The target is a DUF6634 family protein from Thioclava.

Target sequence: MAETRGVFEIVSFEDWIISLSTSTPSIEDLADAPLLQRWCPIKESGVPFVFGQVSGHPHLREGARIRTSPLMNMQPAKGWTRSCNRFYKLGERDDGFLAELRKDGRLAPSAHRLDPFY

Starting antibody Fv, numbered sequentially along each chain: VH: EVQLVESGGGLVQPGGSLRLSCAASGFINLNVYMNWVRQAPGKGLEWVSYIILLSGSTYYADSVKGRFTISRDNAKNSLYLQMNSLRAEDTAVYYCARTPIRDFFIDFVDDDNYWGQGTLVTVSS VL: DIVMTQSPLSLPVTPGEPASISCRSSQSLRDSFGLLYLDWYLQKPGQSPQLLIYLGSLRDSGVPDRFSGSGSGTDFTLKISRVEAEDVGVYYCMQSLSGRTFGQGTRLEIK

The predicted pose of the binder on its target:
Amino acid sequence: MAETRGVFEIVSFEDWIISLSTSTPSIEDLADAPLLQRWCPIKESGVPFVFGQVSGHPHLREGARIRTSPLMNMQPAKGWTRSCNRFYKLGERDDGFLAELRKDGRLAPSAHRLDPFY
Amino acid sequence: EVQLVESGGGLVQPGGSLRLSCAASGFINLNVYMNWVRQAPGKGLEWVSYIILLSGSTYYADSVKGRFTISRDNAKNSLYLQMNSLRAEDTAVYYCARTPIRDFFIDFVDDDNYWGQGTLVTVSS
Amino acid sequence: DIVMTQSPLSLPVTPGEPASISCRSSQSLRDSFGLLYLDWYLQKPGQSPQLLIYLGSLRDSGVPDRFSGSGSGTDFTLKISRVEAEDVGVYYCMQSLSGRTFGQGTRLEIK
Repeated sequence: MAETRGVFEIVSFEDWIISLSTSTPSIEDLADAPLLQRWCPIKESGVPFVFGQVSGHPHLREGARIRTSPLMNMQPAKGWTRSCNRFYKLGERDDGFLAELRKDGRLAPSAHRLDPFY
Repeated sequence: EVQLVESGGGLVQPGGSLRLSCAASGFINLNVYMNWVRQAPGKGLEWVSYIILLSGSTYYADSVKGRFTISRDNAKNSLYLQMNSLRAEDTAVYYCARTPIRDFFIDFVDDDNYWGQGTLVTVSS
Repeated sequence: DIVMTQSPLSLPVTPGEPASISCRSSQSLRDSFGLLYLDWYLQKPGQSPQLLIYLGSLRDSGVPDRFSGSGSGTDFTLKISRVEAEDVGVYYCMQSLSGRTFGQGTRLEIK
């Protein structure tokens, strides 16, 4: 993230990670957050991500297929997740998306579905 | 779908100047690199410069640094390359290219790599 | 400055046979988070370049599965499992770790 690497270095990297992993979104945070549909959580080389189709993203086109930045907090029962960059609202999960991405050559061989209980 | 159309190429004498334009259509995602890439006749591809549309940060190949200036106008979906102090070795087809940012800490999008058809710049006496 | 070296520079191939193109960088293209900043492009005759492979091994949308990329920090390979007539053109590797640098190109032709 440009903020992490630019003029905004105010806290240690560890404090920044803890802040992200423990953040709970406000009502306004969720109202402004982009929505991921057809989402599938993925783990690759020990790092969790979400793939999905996004709407309401401040910098990406509507319906774009994206991989989020690394996940810091995942609360699917509450309908949201936090990446390094932002909160996302979660729509309908689609684990079949993983097979589609693998067939299309979009995933490293080591990538696999991240189950919520891990 | 994104389409990119370059214009402004032509014949110019050494030491002259030329301004290239690239008009983009289709959508307004700003979290991307916009690039100029050139190809001298019969030769390979050479990257010239990029700009990050969102931040305006610019970077140049050493061969053009100080002579060329990349810029954009996000409201007009346009990319520009101002080329000054042109030399014979700047003769090439110049491509405008949109490429996604691929950084570990940034969300990134599928299928965001697009190229124009190119515009020819000839620097000759 | 990162130097990119391709081989071979010319590659005549019989249709239906496999092809392999090598690319070597003067320094590792892997960042500290494991991303491998190596792309492969194809420029077909009379056309603009098109992306085939990004981040070393991932196929761009619509690229047939007969194309595959692999690599370590400095040595990269593009493989075509069975060459078709439409694969004719010049193949370029490109690093994007620091600036951008293309290899010299490999011209693939049907013999």

All structures and outcomes described here are computed predictions, and none comes from a binding measurement.

The first step, heavy-chain Ile106Leu + light-chain Ser98Asn, is predicted to stabilize the complex. Heavy-chain residue 106, in CDR-H3, hydrogen-bonds to target Arg67 through its backbone with either side chain, while light-chain residue 98, in CDR-L3, has no persistent contact before or after. Elsewhere, light-chain Arg59 gains a hydrogen bond to the backbone of target Asp104, and heavy-chain Phe27 loses its packing against target Arg61. These contacts do not reveal which mutation helps. Both are kept in the parent sequence, the best design so far, against which each new step is judged.

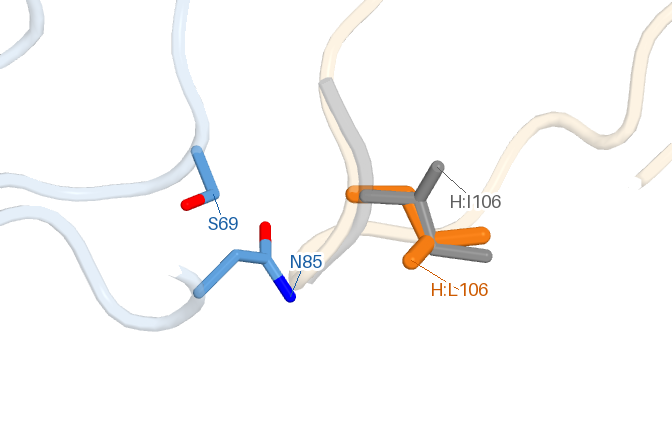
Heavy-chain Ile106Leu beside target Ser69 and Asn85, with the old side chain in gray, the new one in orange and target residues in blue. Dashes in these pictures mark polar contacts in a single prediction; the text follows the consensus of the predictions, so the two can differ.

With heavy-chain Asn29His + Asp110Ala, predicted binding is greatly reduced. In the parent sequence, Asn29 of CDR-H1 rests against target His59, and Asp110 of CDR-H3 forms salt bridges with target Arg65 and Arg106, along with a main-chain hydrogen bond to the former. The mutant cannot be placed reliably on the target, so its contacts are unknown. Removing a carboxylate that pairs with two arginines is a plausible cause, although the histidine may also contribute. The pair is discarded.

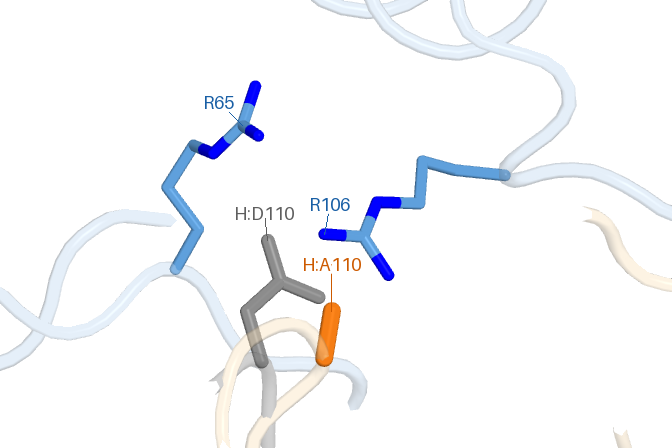
Heavy-chain Asp110Ala with target Arg65 and Arg106.

Heavy-chain Ser55Asp leaves predicted binding essentially unchanged. Neither serine nor aspartate at this CDR-H2 position engages the target consistently, so the added charge appears to have no partner. Serine is retained.

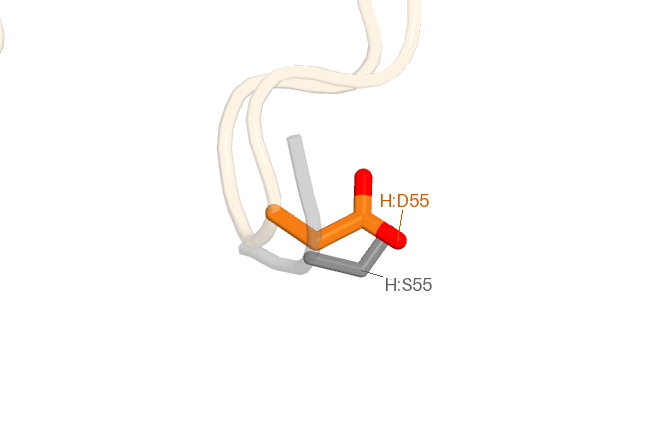
Heavy-chain Ser55Asp, with no target residue near enough to be shown.

The reversion heavy-chain Leu106Ile is predicted to destabilize the complex. The backbone hydrogen bond to target Arg67 persists, so the contacts do not explain the difference. Because light-chain Asn98 is still present, this step isolates a preference for leucine, perhaps because a side chain without β-branching suits the bound loop better. Leucine stays.

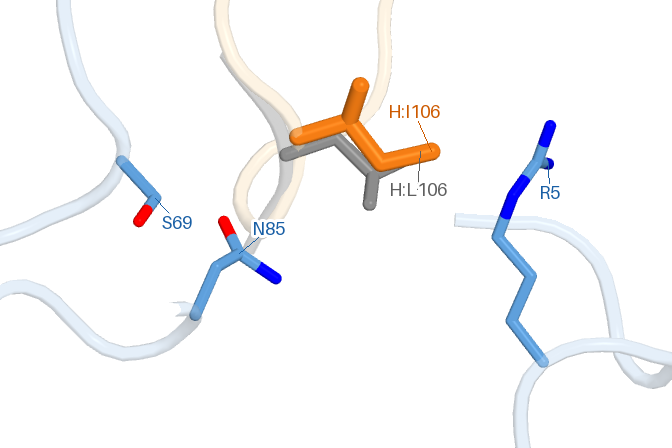
Heavy-chain Leu106Ile near target Arg5, Ser69 and Asn85.

Heavy-chain Asn31Tyr improves predicted binding. The CDR-H1 asparagine makes no lasting contact, whereas tyrosine packs against target His57, His59 and Leu60 and hydrogen-bonds to target His59 and Arg86. Its larger ring and terminal hydroxyl appear well suited to this partly aromatic, partly polar patch. The adjacent heavy-chain Leu30 gains packing and a main-chain hydrogen bond with target His59, and heavy-chain Phe27 returns to target Arg61, although heavy-chain Val109 loses contact with target Ile66. The tyrosine joins the parent sequence.

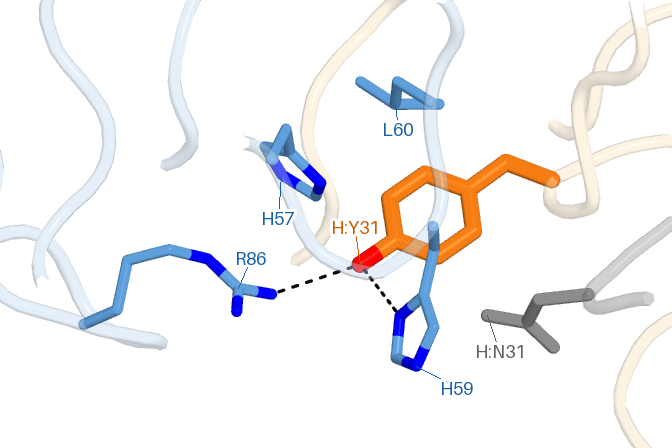
Heavy-chain Asn31Tyr with target His57, His59, Leu60 and Arg86.

Heavy-chain Phe105Lys is predicted to destabilize the complex severely. The CDR-H3 phenylalanine lies against target Phe13, Trp16 and Cys84. Lysine keeps the backbone hydrogen bond to target Asn85 and touches target Phe8 and Phe13, but no longer meets the tryptophan or cysteine. A flexible, charged side chain is probably a poor substitute for a ring on this hydrophobic surface. Also lost are the hydrogen bond from heavy-chain Tyr31 to target His59 and a salt bridge from heavy-chain Asp111 to target Arg106. The mutation is dropped.

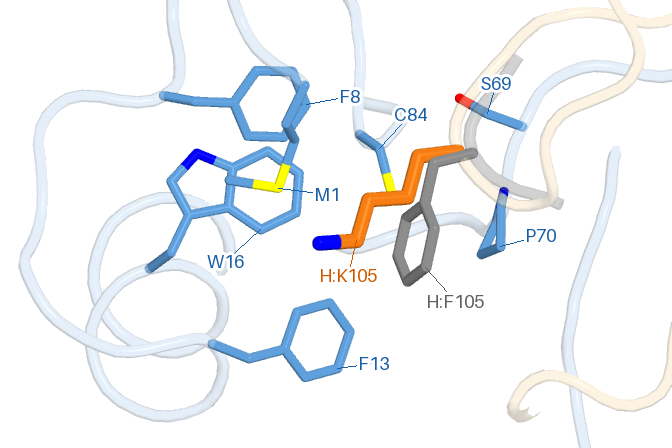
Heavy-chain Phe105Lys among target residues including Phe8, Phe13, Trp16 and Cys84.

For heavy-chain Phe104His + Asp111Glu, both in CDR-H3, predicted binding is sharply reduced. In the parent sequence, the phenylalanine covers target Val47, Phe49 and Pro70 while its backbone bonds to target Arg67, and the aspartate pairs with target Arg106. The mutant yields no dependable model of the complex. A smaller, more polar histidine may fit the nonpolar patch poorly, and the longer glutamate may misplace its charge, but the two effects cannot be separated. Neither mutation is kept.

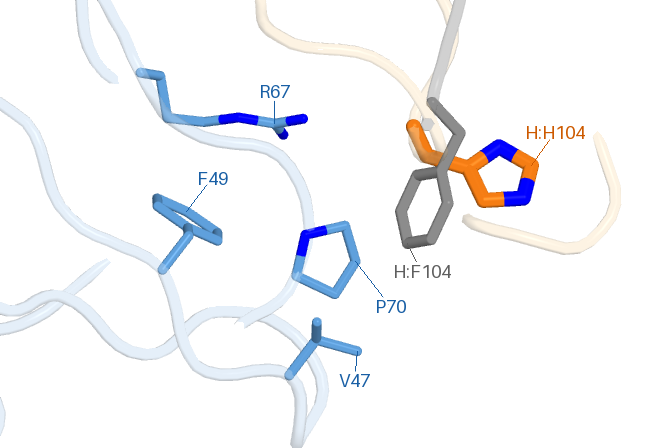
Heavy-chain Phe104His with target Val47, Phe49, Arg67 and Pro70.

Heavy-chain Asn29Asp is predicted to stabilize the complex. In the current parent sequence, the asparagine touches only target Leu60. Aspartate preserves that contact and also engages target Arg61 through packing, a salt bridge and a hydrogen bond to its backbone. The benefit probably comes from placing a negative charge beside this arginine with little change in size. Target Arg61 also gains a salt bridge to heavy-chain Asp112 and a hydrogen bond to the backbone of heavy-chain Asp110. Some bonds disappear, including the salt bridge from heavy-chain Asp110 to target Arg65 and the hydrogen bond from heavy-chain Tyr31 to target His59. The mutation is carried forward.

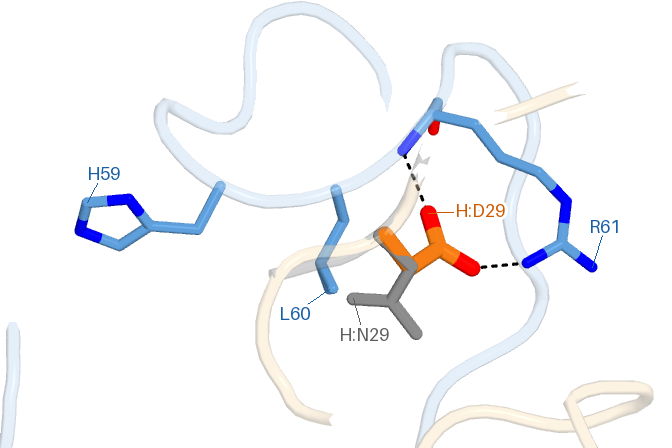
Heavy-chain Asn29Asp beside target His59, Leu60 and Arg61.

Heavy-chain Asp103Ser + Val109Thr, both in CDR-H3, greatly reduces predicted binding. The aspartate only grazes target Arg5 and Arg67, and serine holds no contact there. Threonine, like valine, sits against target Leu60. Nearby, heavy-chain Asp110 exchanges its salt bridge with target Arg106 for bridges with target Arg61 and Arg65, and heavy-chain Asp112 releases target Arg61. The cost could reflect less negative charge near the arginines, a hydroxyl placed against a leucine, or both. The parent sequence stands.

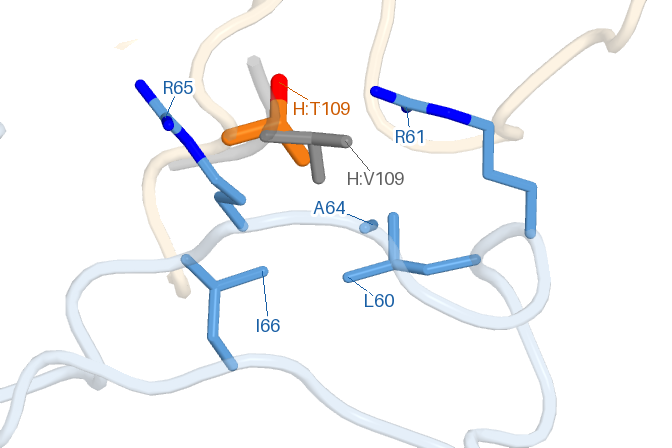
Heavy-chain Val109Thr with target Leu60, Arg61, Ala64, Arg65 and Ile66.

The step heavy-chain Tyr50Gln + light-chain Arg100Lys is predicted to destabilize the complex strongly. Neither position, in CDR-H2 and CDR-L3 respectively, maintains contact with the target before or after. However, heavy-chain Leu30 and Tyr31 both stop packing against target His59, and the tyrosine also leaves target His57. This suggests an indirect effect, in which one or both original residues help support the binding loops. Both mutations are set aside.

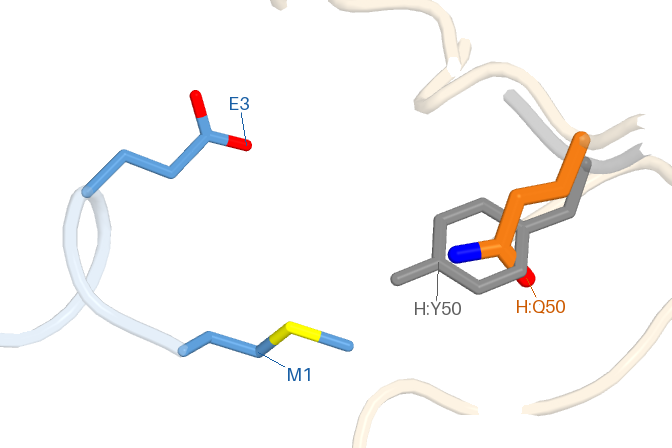
Heavy-chain Tyr50Gln with target Met1 and Glu3.

With heavy-chain Ile101Arg, predicted binding is about the same. Although this position is in CDR-H3, neither side chain settles against the target. Heavy-chain Asp110 recovers its salt bridge to target Arg65 without an evident net benefit, and isoleucine is retained.

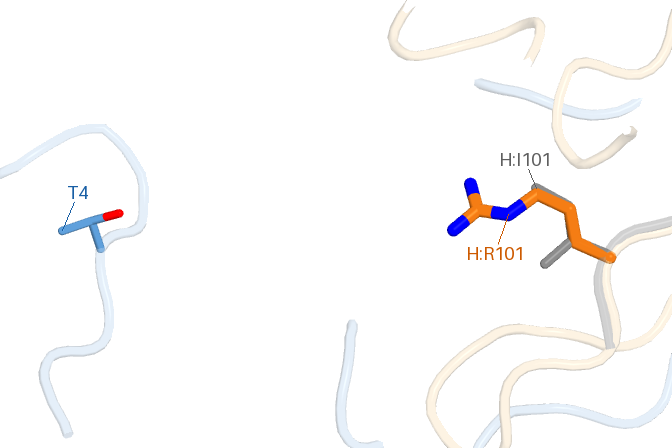
Heavy-chain Ile101Arg near target Thr4.

Heavy-chain Phe108Met + light-chain Arg100Ser has little effect on predicted binding. In CDR-H3, methionine reproduces both the main-chain hydrogen bond and the packing that phenylalanine makes with target Arg67, suggesting that a ring is not essential here. Heavy-chain Asp110 gains packing against target Arg106, while heavy-chain Asp112 loses its bridge to target Arg61. Light-chain residue 100 still has no regular contact. Its tolerance of serine hints, without proving, that heavy-chain Tyr50Gln is the more damaging half of the earlier pair. The parent sequence is kept.

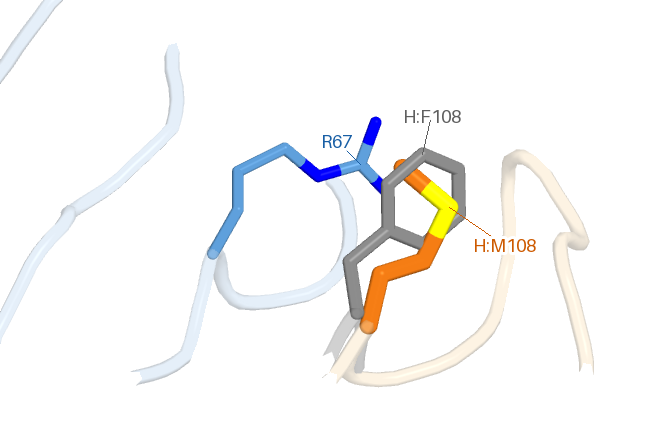
Heavy-chain Phe108Met beside target Arg67.

Light-chain Ser32Gly is predicted to be roughly neutral. This CDR-L1 position forms no sustained contact with or without its side chain, and the mutation is not adopted.

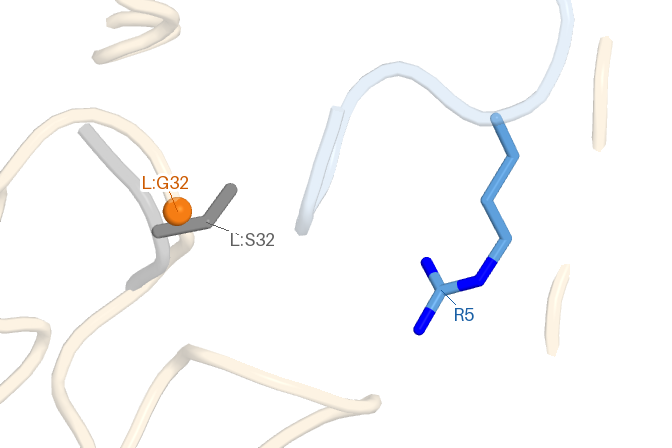
Light-chain Ser32Gly near target Arg5.

After heavy-chain Asp110Trp + light-chain Tyr37Thr, predicted binding is much reduced. Tryptophan keeps the main-chain hydrogen bond to target Arg65 and spreads over target Phe51, Arg65, Ile66 and Arg106, but cannot replace the aspartate's salt bridge to target Arg106. Heavy-chain Asp112 also loses its bridge to target Arg61, and light-chain Arg59 its hydrogen bond to the backbone of target Lys103. Extra packing may be a poor exchange for negative charge at this basic site. The CDR-L1 mutation could also act indirectly, although neither residue there contacts the target consistently. The pair is rejected.

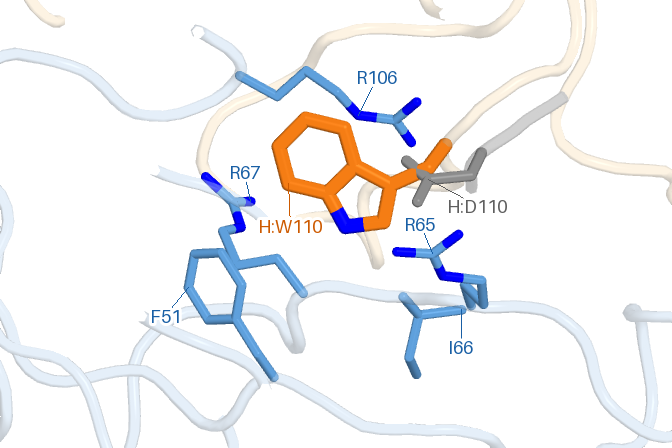
Heavy-chain Asp110Trp with target Phe51, Arg65, Ile66, Arg67 and Arg106.

Light-chain Asn98Asp makes no appreciable difference to predicted binding. Like serine and asparagine before it, aspartate finds no stable partner on the target from this CDR-L3 position, and asparagine remains.

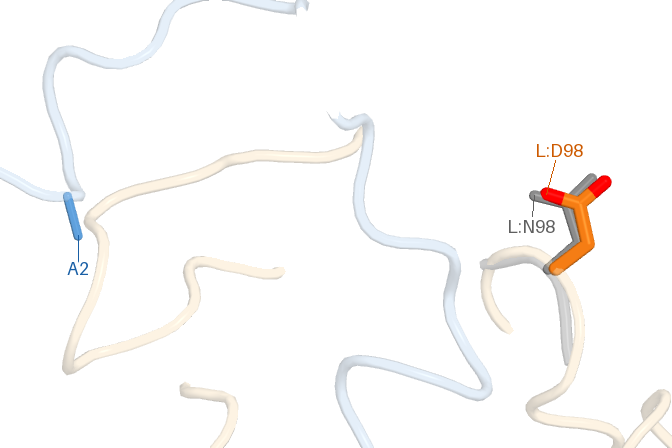
Light-chain Asn98Asp near target Ala2.

The best design overall carries heavy-chain Asn29Asp + Asn31Tyr + Ile106Leu and light-chain Ser98Asn. Its predicted binding is greatly improved over the start, and its interface is modelled with confidence.

Final sequence: VH: EVQLVESGGGLVQPGGSLRLSCAASGFIDLYVYMNWVRQAPGKGLEWVSYIILLSGSTYYADSVKGRFTISRDNAKNSLYLQMNSLRAEDTAVYYCARTPIRDFFLDFVDDDNYWGQGTLVTVSS VL: DIVMTQSPLSLPVTPGEPASISCRSSQSLRDSFGLLYLDWYLQKPGQSPQLLIYLGSLRDSGVPDRFSGSGSGTDFTLKISRVEAEDVGVYYCMQSLNGRTFGQGTRLEIK

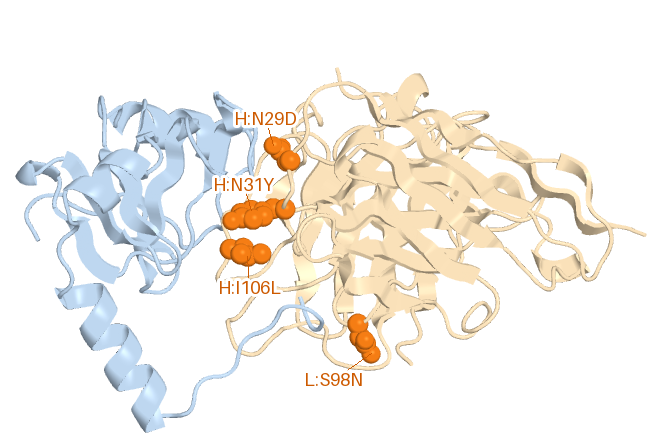
The final complex, with the target in pale blue, the antibody in pale orange and side chains that differ from the start as orange spheres.

Against this target, the predictions favor a CDR-H3 that pairs its backbone with target Arg65 and Arg67 and presents both hydrophobic and acidic side chains. Heavy-chain Phe104 and Phe105 cover nonpolar surfaces, heavy-chain Val109 meets target Leu60, and heavy-chain Asp110 and Asp112 pair with target Arg106 and Arg61, respectively. Heavy-chain Asp107, never varied here, bonds to target His57, Ser69, Arg86 and Tyr88. Leucine is preferred to isoleucine at heavy-chain position 106, whereas position 108 appears to accept either phenylalanine or methionine. In CDR-H1, the predictions favor aspartate at 29, facing target Arg61, and tyrosine at 31, against target His57, His59 and Leu60. Light-chain Leu58 and Arg59 add contacts along target residues 103 to 107.

The predictions disfavor lysine at heavy-chain position 105. Less certainly, because the evidence comes from paired mutations, they also disfavor polar replacements at heavy-chain positions 104 and 109 and loss of the heavy-chain acids at 103 and 110. Single mutations at positions without target contacts bring no predicted gain, yet residues such as heavy-chain Tyr50 may support the loops and should not be assumed free to change.